A site that mixes charged and nonpolar groups poses a particular chemical problem: a binder must cover the nonpolar surface while compensating every polar group that it takes away from water. The ribosome hibernation promoting factor from Myxococcia offers such a site, a largely helical surface bordered by an acidic loop. The binder here is a nanobody.

Target sequence: MQVVVTFRHMPKSGALKRYAEEKVAHAISKYFKGGEIEAHVVLWVERFWHIADFTITFKGMTAKVEERSEDMYSSIDLAMDKLERQLRRYKEKIRDHKSAPARDVAPMPTTE

Starting nanobody: QVQLQESGGGLVQAGGSLRLSCAASGRTSDIIRMGWYRQAPGKERELVATINPEGGTFYADSVRGRFTIARDNAKNTVYLQMNSLNPEDTAVYYCNALVYNPDTDSPRHYWGQGTQVTVSS

Backbone model:
């Protein structure tokens, strides 16, 4: 897993970097094991808004979440909750695809 | 090490109000943020409101305009004033503190035991 954290319009923070790294790694590990996983995190400030933007690429898919509040740690937490919901839906979609029951097909298409 | 003690939960009629309190004790000087989460039966835990030492806040959309978080820094206590309560607010409410550990440069969550809020119609 590769995680890159970028700070824009704000000072760099080791604590924020580690928190974002740990949160995204934890979220992904709950749903996926192995494979190439890349995460790009942008943490930035605009006036009083603290914005956390996450882009996650895995198995040819991309998940994107962004949240904002007056507190960067809270924005990170919100973004992770949103990401986990997306990952859960994706994992359920894969499971349903593999486990989809065969459907009975109405037998006769033609005739009068 | 941080310990959190909630109080103020209970049963209230729809449209009513409650005020939750959470007092932090122990190594409180490293608290980065305090706040409230809630979990209703059969539902995922959700973030409700937070406040940091600088006064920056967050409110979930479902509570914005009805709930207010405030912090008494001298007492290391946060309050959640809950107004215009409705049955969907019924949940166990958990106090949470995010605490910086200078030895590892790594923030950690601490949790209270939870306090039940029940809103009857």
């Amino acid at each position: 897993m590769q995680v890159v954290v970028t700070f824009r319009h704000m000072p760099k923070s080791g604590a924020l970097k580690r928190y974002a790294e740990e949160k995204v790694a934890h979220a992904i590990s709950k749903y996926f094991k192995g494979g190439e996983i890349e995460a790009h995190v942008v943490l930035w400030v605009e006036r009083f808004w603290h914005i956390a933007d996450f882009t996650i690429t895995f198995k040819g898919m991309t998940a994107k979440v962004e949240e904002r509040s007056e507190d960067m740690y809270s924005s990170i937490d919100l973004a992770m909750d949103k990401l986990e919901r997306q990952l859960r839906r994706y994992k359920e979609k894969i499971r349903d695809h593999k486990s989809a029951p065969a459907r009975d097909v109405a037998p006769m298409p033609t005739t009068e | 090490q941080v310990q959190l003690q909630e109080s103020g939960g209970g049963l209230v009629q729809a449209g009513g109000s409650l005020r939750l309190s959470c007092a932090a004790s122990g190594r409180t000087s490293d608290i980065i943020r305090m706040g409230w989460y809630r979990q209703a039966p059969g539902k995922e835990r959700e973030l409700v409101a937070t406040i940091n030492p600088e006064g920056g806040t967050f409110y979930a959309d479902s509570v914005r305009g009805r709930f207010t978080i405030a912090r008494d820094n001298a007492k290391n206590t946060v309050y959640l004033q809950m107004n215009s309560l409705n049955p969907e607010d019924t949940a166990v409410y958990y106090c949470n503190a995010l605490v910086y550990n200078p030895d590892t440069d790594s923030p950690r969550h601490y949790w209270g035991q939870g306090t039940q809020v029940t809103v009857s119609s």

All structures, and all verdicts on whether binding rises, falls or holds steady, are computed rather than measured. Residues are numbered sequentially along each chain, not by an antibody scheme.

In the starting model, the nanobody's CDR1 and CDR2 loops meet the target between S69 and L78, while CDR3 lies along the target helix bearing A15, R18 and Y19. Each variant is made from, and compared with, the best design so far, called the template. Mutations are always in the nanobody, and target residues are labelled as such.

The first variant, G56D, adds a carboxylate where a CDR2 glycine only grazes target E70. It ranks about level with the template, which is retained. The nanobody docks differently, with D56 hydrogen-bonding to and packing against target H26 and forming a salt bridge with target K30. New contacts thus need not bring a net gain.

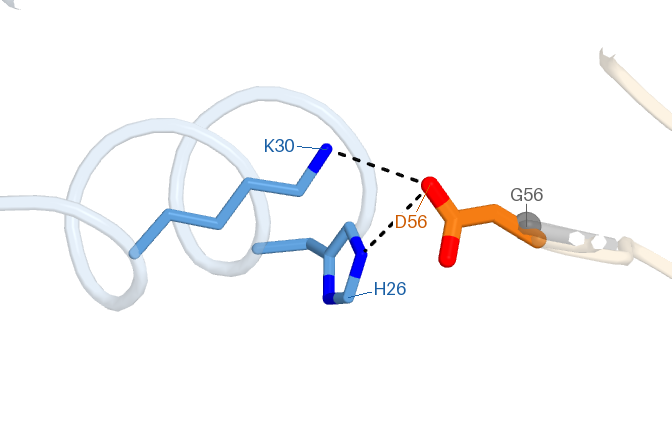
G56D near target H26 and K30, with the old binder laid onto the new pose; in close-ups the old side chain is gray, the new one orange and target residues blue. Dashes in these pictures mark polar contacts in a single prediction; the text counts only contacts that most of the models share.

R33K and T57Y are introduced together. In CDR1, R33 rests against target D71, hydrogen-bonds to target S74 and forms a salt bridge with target D77; in CDR2, T57 hydrogen-bonds to target E70 through backbone and side chain. The variant ranks far lower, and no reliable complex emerges. Lysine keeps the charge but may lack arginine's hydrogen-bonding geometry, although the tyrosine could also be responsible.

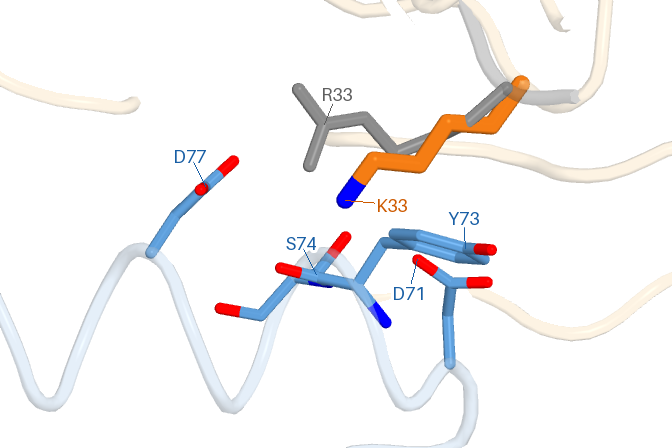
R33K among target D71, Y73, S74 and D77, overlaid on the template's pose.

T50S and N52K alter CDR2, where T50 hydrogen-bonds to target S74 and N52 both touches and hydrogen-bonds to target D71. The pair is predicted to impair binding. S50 keeps its bond, but K52 merely leans on target D71, and T57 loses part of its bonding to target E70. R33 gains a salt bridge to target D71 and framework L47 meets target S74, while framework E44 nears the like-charged target E84. The lost hydrogen bonds plausibly outweigh the gains.

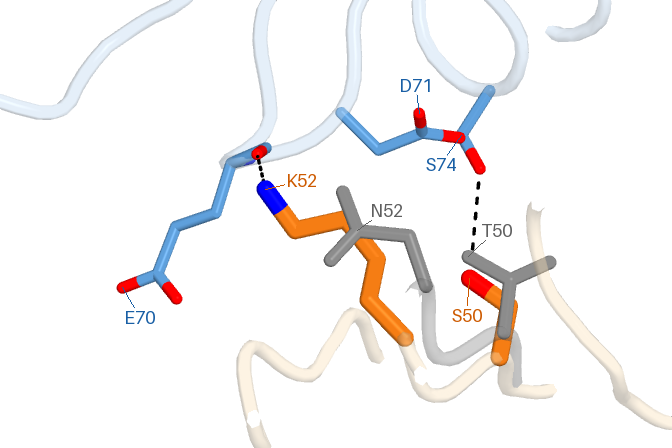
T50S and N52K beside target E70, D71 and S74.

T50Y exchanges the small hydroxyl partner of target S74 for a phenol. This variant ranks far lower and cannot be docked with confidence. Tyrosine also has a hydroxyl, but its ring probably does not fit the space.

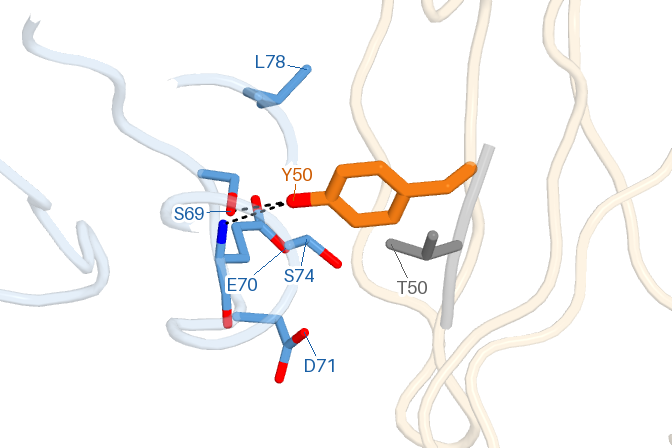
T50Y with target S69, E70, D71, S74 and L78.

In CDR3, D105R is combined with P107Y. D105 holds target R18 by a salt bridge, a backbone hydrogen bond and packing, while P107 lies against target A15 and Y19. The result ranks lower, with its binding mode uncertain. Repulsion between arginines and crowding by tyrosine are both possible causes.

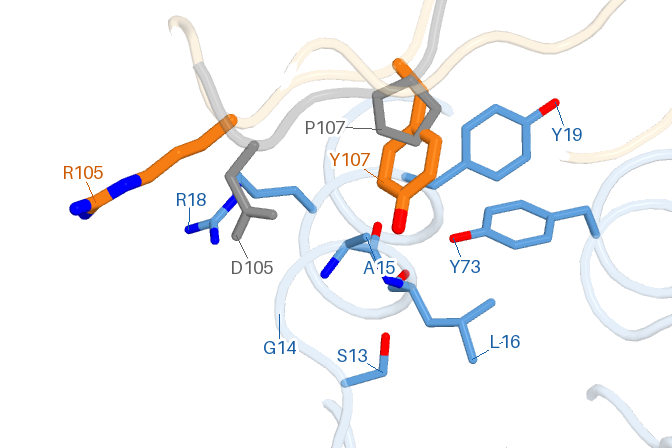
D105R and P107Y near target A15, R18, Y19 and Y73, overlaid on the template's pose.

T50E puts an acid in place of the threonine bonded to target S74. It is predicted to impair binding severely, leaving no dependable pose. Glutamate may be too long, and its charge is likely unwelcome near target D71.

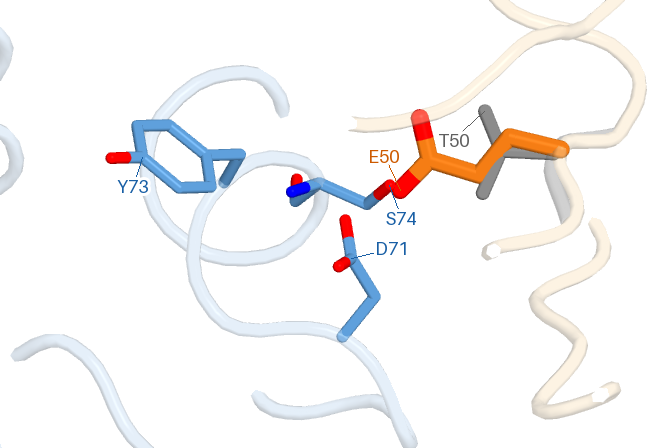
T50E beside target D71, Y73 and S74, overlaid on the template's pose.

R33T shortens the side chain that reaches target D71, S74 and D77. The variant ranks far below the template, and its placement is unresolved. This mutation isolates position 33, suggesting that a short, neutral hydroxyl cannot replace arginine's reach and charge.

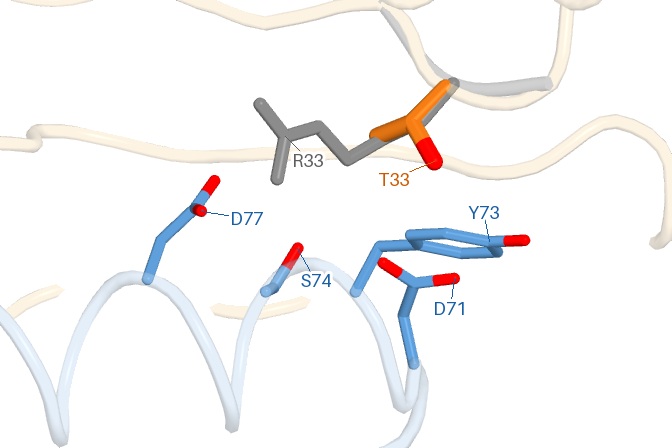
R33T among target D71, Y73, S74 and D77, overlaid on the template's pose.

T50Q offers target S74 an amide instead of threonine's hydroxyl. A large loss of binding is predicted, without a credible docked structure. Since neutral glutamine fares badly too, size or geometry seems a better explanation at this position than charge alone.

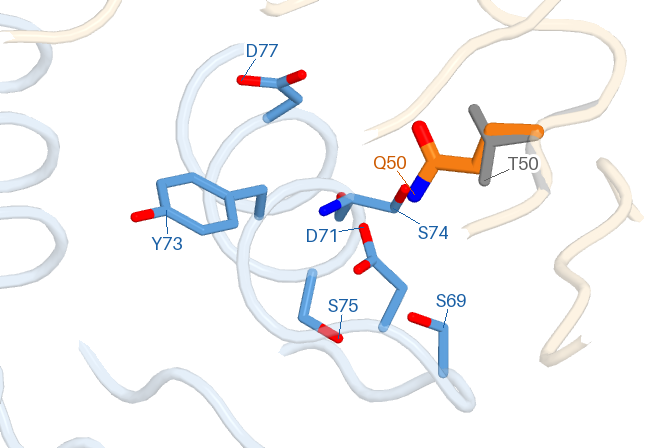
T50Q near target S69, D71, S74 and D77, overlaid on the template's pose.

N52R and D105Y replace, respectively, the amide bonded to target D71 and the acid paired with target R18. Together they rank far lower, and no contacts can be assigned reliably. Arginine may be too long for the asparagine's place, and tyrosine cannot form the salt bridge, but their effects cannot be separated.

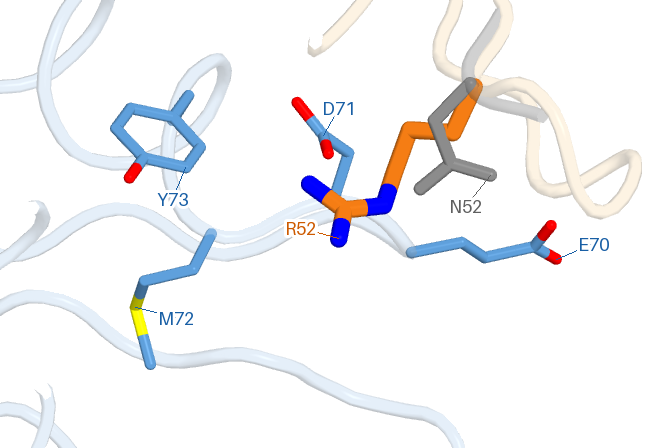
N52R beside target E70, D71, M72 and Y73, overlaid on the template's pose.

R33W with T57Y places aromatic rings at the positions that engage target D71, S74 and D77 and target E70, respectively. The combination is predicted to impair binding greatly and yields no settled orientation. Losing the arginine could suffice to explain this, so the tyrosine's own effect remains unknown.

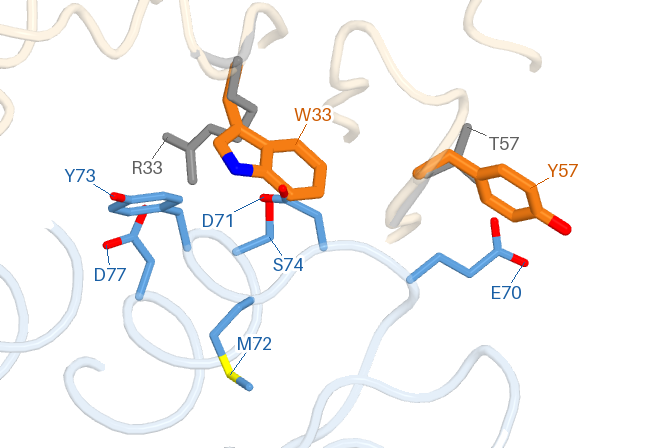
R33W and T57Y near target E70, D71, S74 and D77, overlaid on the template's pose.

R33Y and R108H remove two arginines, the first paired with target D77 and the second, in CDR3, lacking any consistent target contact. This variant ranks far lower and has no trustworthy pose. The change at position 33 is the likelier cause, since it removes an interface salt bridge.

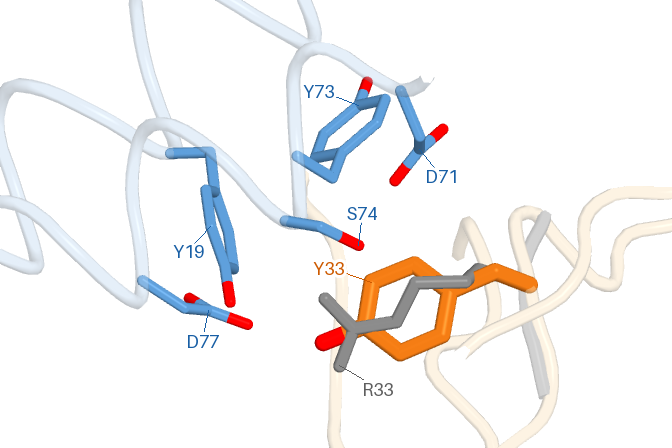
R33Y with target Y19, D71, Y73, S74 and D77, overlaid on the template's pose.

T57K substitutes lysine for the threonine whose backbone and hydroxyl bond to target E70. It ranks higher and becomes the template. The backbone hydrogen bonds persist, while the side-chain bond disappears. A positive charge may suit the acidic target loop, although no salt bridge from K57 is seen.

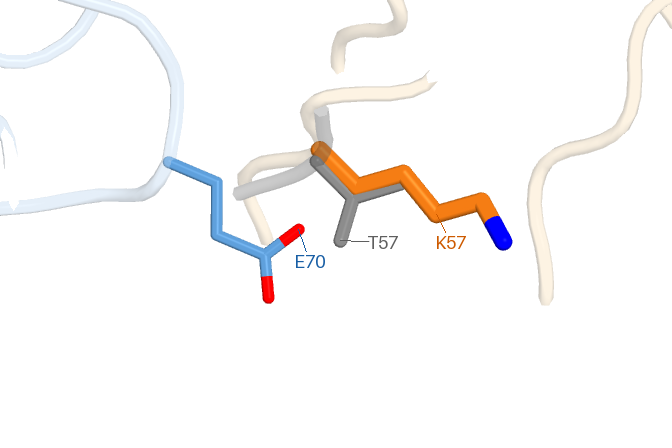
T57K beside target E70.

On this template, D105E lengthens the acid paired with target R18, and P107V replaces a proline now touching target A15, Y19 and Y73. The pair is predicted to improve binding, and both are carried forward. E105 keeps only the backbone hydrogen bond to target R18, and V107 contacts target Y19 and Y73. These contacts do not explain the gain; perhaps valine lets the loop settle better against the rings.

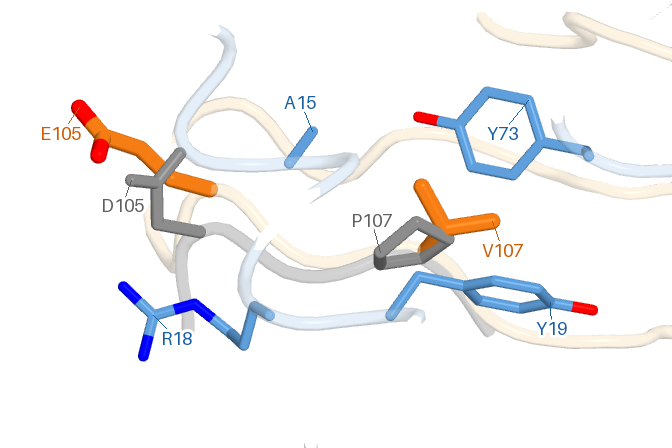
D105E and P107V with target A15, R18, Y19 and Y73.

L98V trims a CDR3 leucine that nestles against target Y19 and Y73. The variant ranks far lower, with no convincing complex. Valine is also nonpolar, but it is shorter and branches closer to the backbone, so it probably cannot span the two tyrosines.

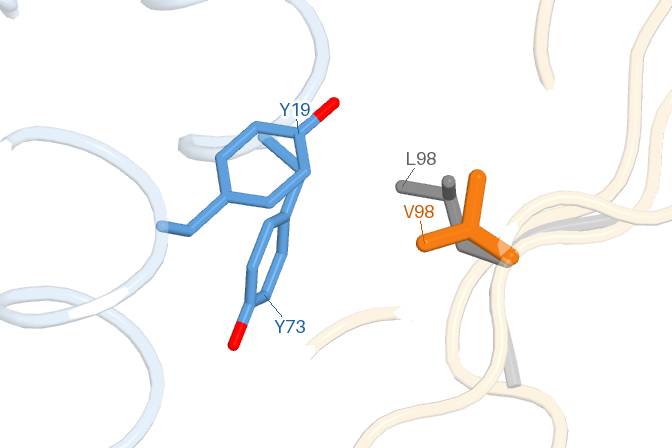
L98V near target Y19 and Y73, overlaid on the template's pose.

R33L puts a hydrocarbon where arginine bonds to target S74 and D77. Binding is predicted to be strongly impaired, and the docking becomes uncertain. Leucine would presumably cover these polar groups without offering them a partner.

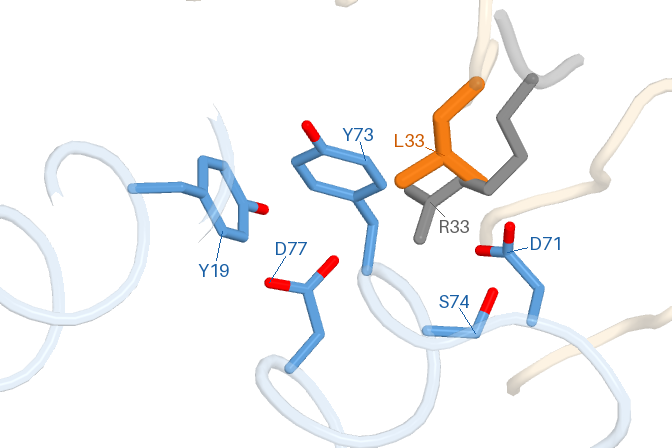
R33L among target Y19, D71, Y73, S74 and D77.

T50I removes the hydroxyl bonded to target S74, while S106G removes a CDR3 side chain that now only brushes target R18. The variant ranks far lower and lacks a well-defined pose. Isoleucine keeps threonine's branching but is larger and nonpolar, which may be the difficulty; glycine could also loosen the loop.

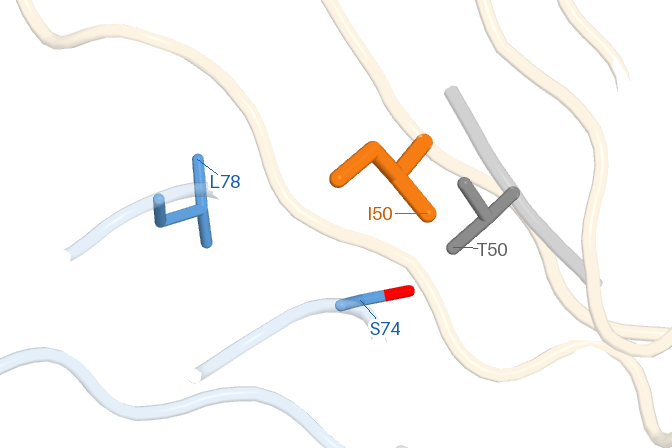
T50I beside target S74 and L78.

N52E and Y100R introduce charges at the amide bonded to target D71 and the CDR3 ring resting on target A15. They are predicted to impair binding sharply. The nanobody shifts to another pose, where E52 forms salt bridges with target K23 and K30 but approaches target D77 and E84. R100 pairs with target D81 yet presses against target R85. Repulsion between E52 and target D71 may have disfavored the original arrangement.

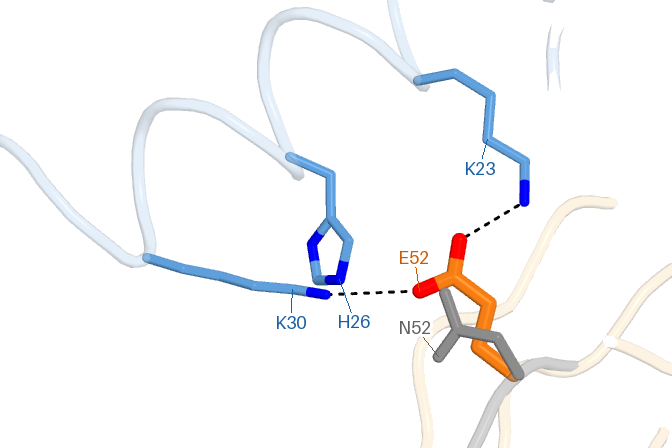
N52E near target K23, H26 and K30, with the old binder laid onto the new pose.

F58R replaces the CDR2 ring that covers target S69, S74 and L78. It ranks far lower, and no binding mode is predicted with confidence. Despite the acids nearby, this patch appears to need nonpolar packing more than another positive charge.

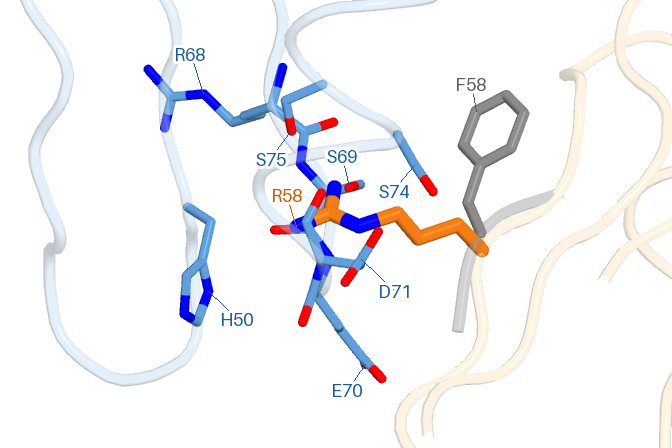
F58R with target R68, S69, E70, D71 and S74.

E105D restores aspartate where glutamate holds target R18 only by a backbone hydrogen bond, and H109Q replaces a CDR3 histidine hydrogen-bonded to target Y19. The variant ranks higher and is adopted. D105 regains the salt bridge, Q109 only skims target Y19 and K23, and R33 again rests against target D71. The recovered ion pair is a plausible reason, but neither mutation is tested alone.

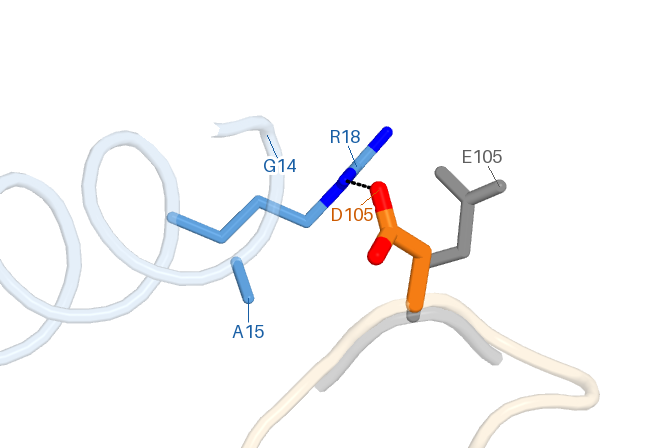
E105D beside target G14, A15 and R18.

This design is the best overall and ranks far higher than the starting nanobody. It carries T57K, P107V and H109Q, with position 105 back at its original aspartate.

Final nanobody: QVQLQESGGGLVQAGGSLRLSCAASGRTSDIIRMGWYRQAPGKERELVATINPEGGKFYADSVRGRFTIARDNAKNTVYLQMNSLNPEDTAVYYCNALVYNPDTDSVRQYWGQGTQVTVSS

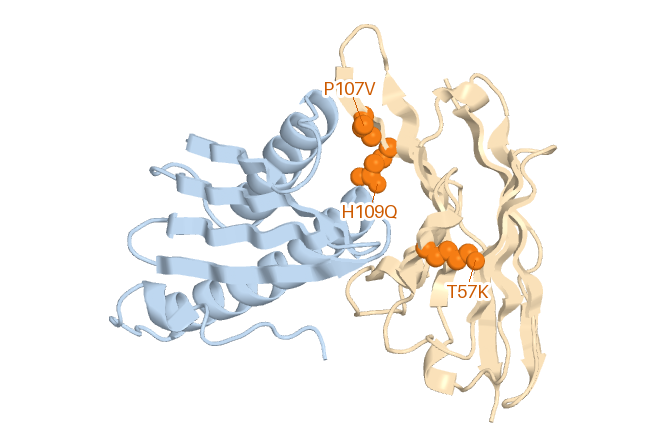
The whole final complex, with the target pale blue, the binder pale orange and side chains that differ from the start as orange spheres.

The final interface is modelled with confidence, and the predictions favor a closely fitted polar center flanked by nonpolar packing. Around target D71, S74 and D77, they favor arginine at nanobody position 33, a small hydroxyl-bearing threonine at 50 and, on the evidence of paired mutations only, asparagine at 52. On the flanks they favor phenylalanine at 58 against target L78 and leucine at 98 against target Y19 and Y73.

Toward the edges, the preferred combination is lysine at 57 with its backbone bonded to target E70, aspartate at 105 facing target R18, a compact valine at 107 and glutamine at 109, though the last three are never assessed separately. Further contacts, untested individually, join I32 to target Y73, Y37 to target D77, L47 to target S74, Y100 to target A15, and E44 to target R85 and R88. The predictions argue against replacing R33, enlarging T50, shortening L98 or exchanging the ring of F58 for a positive charge.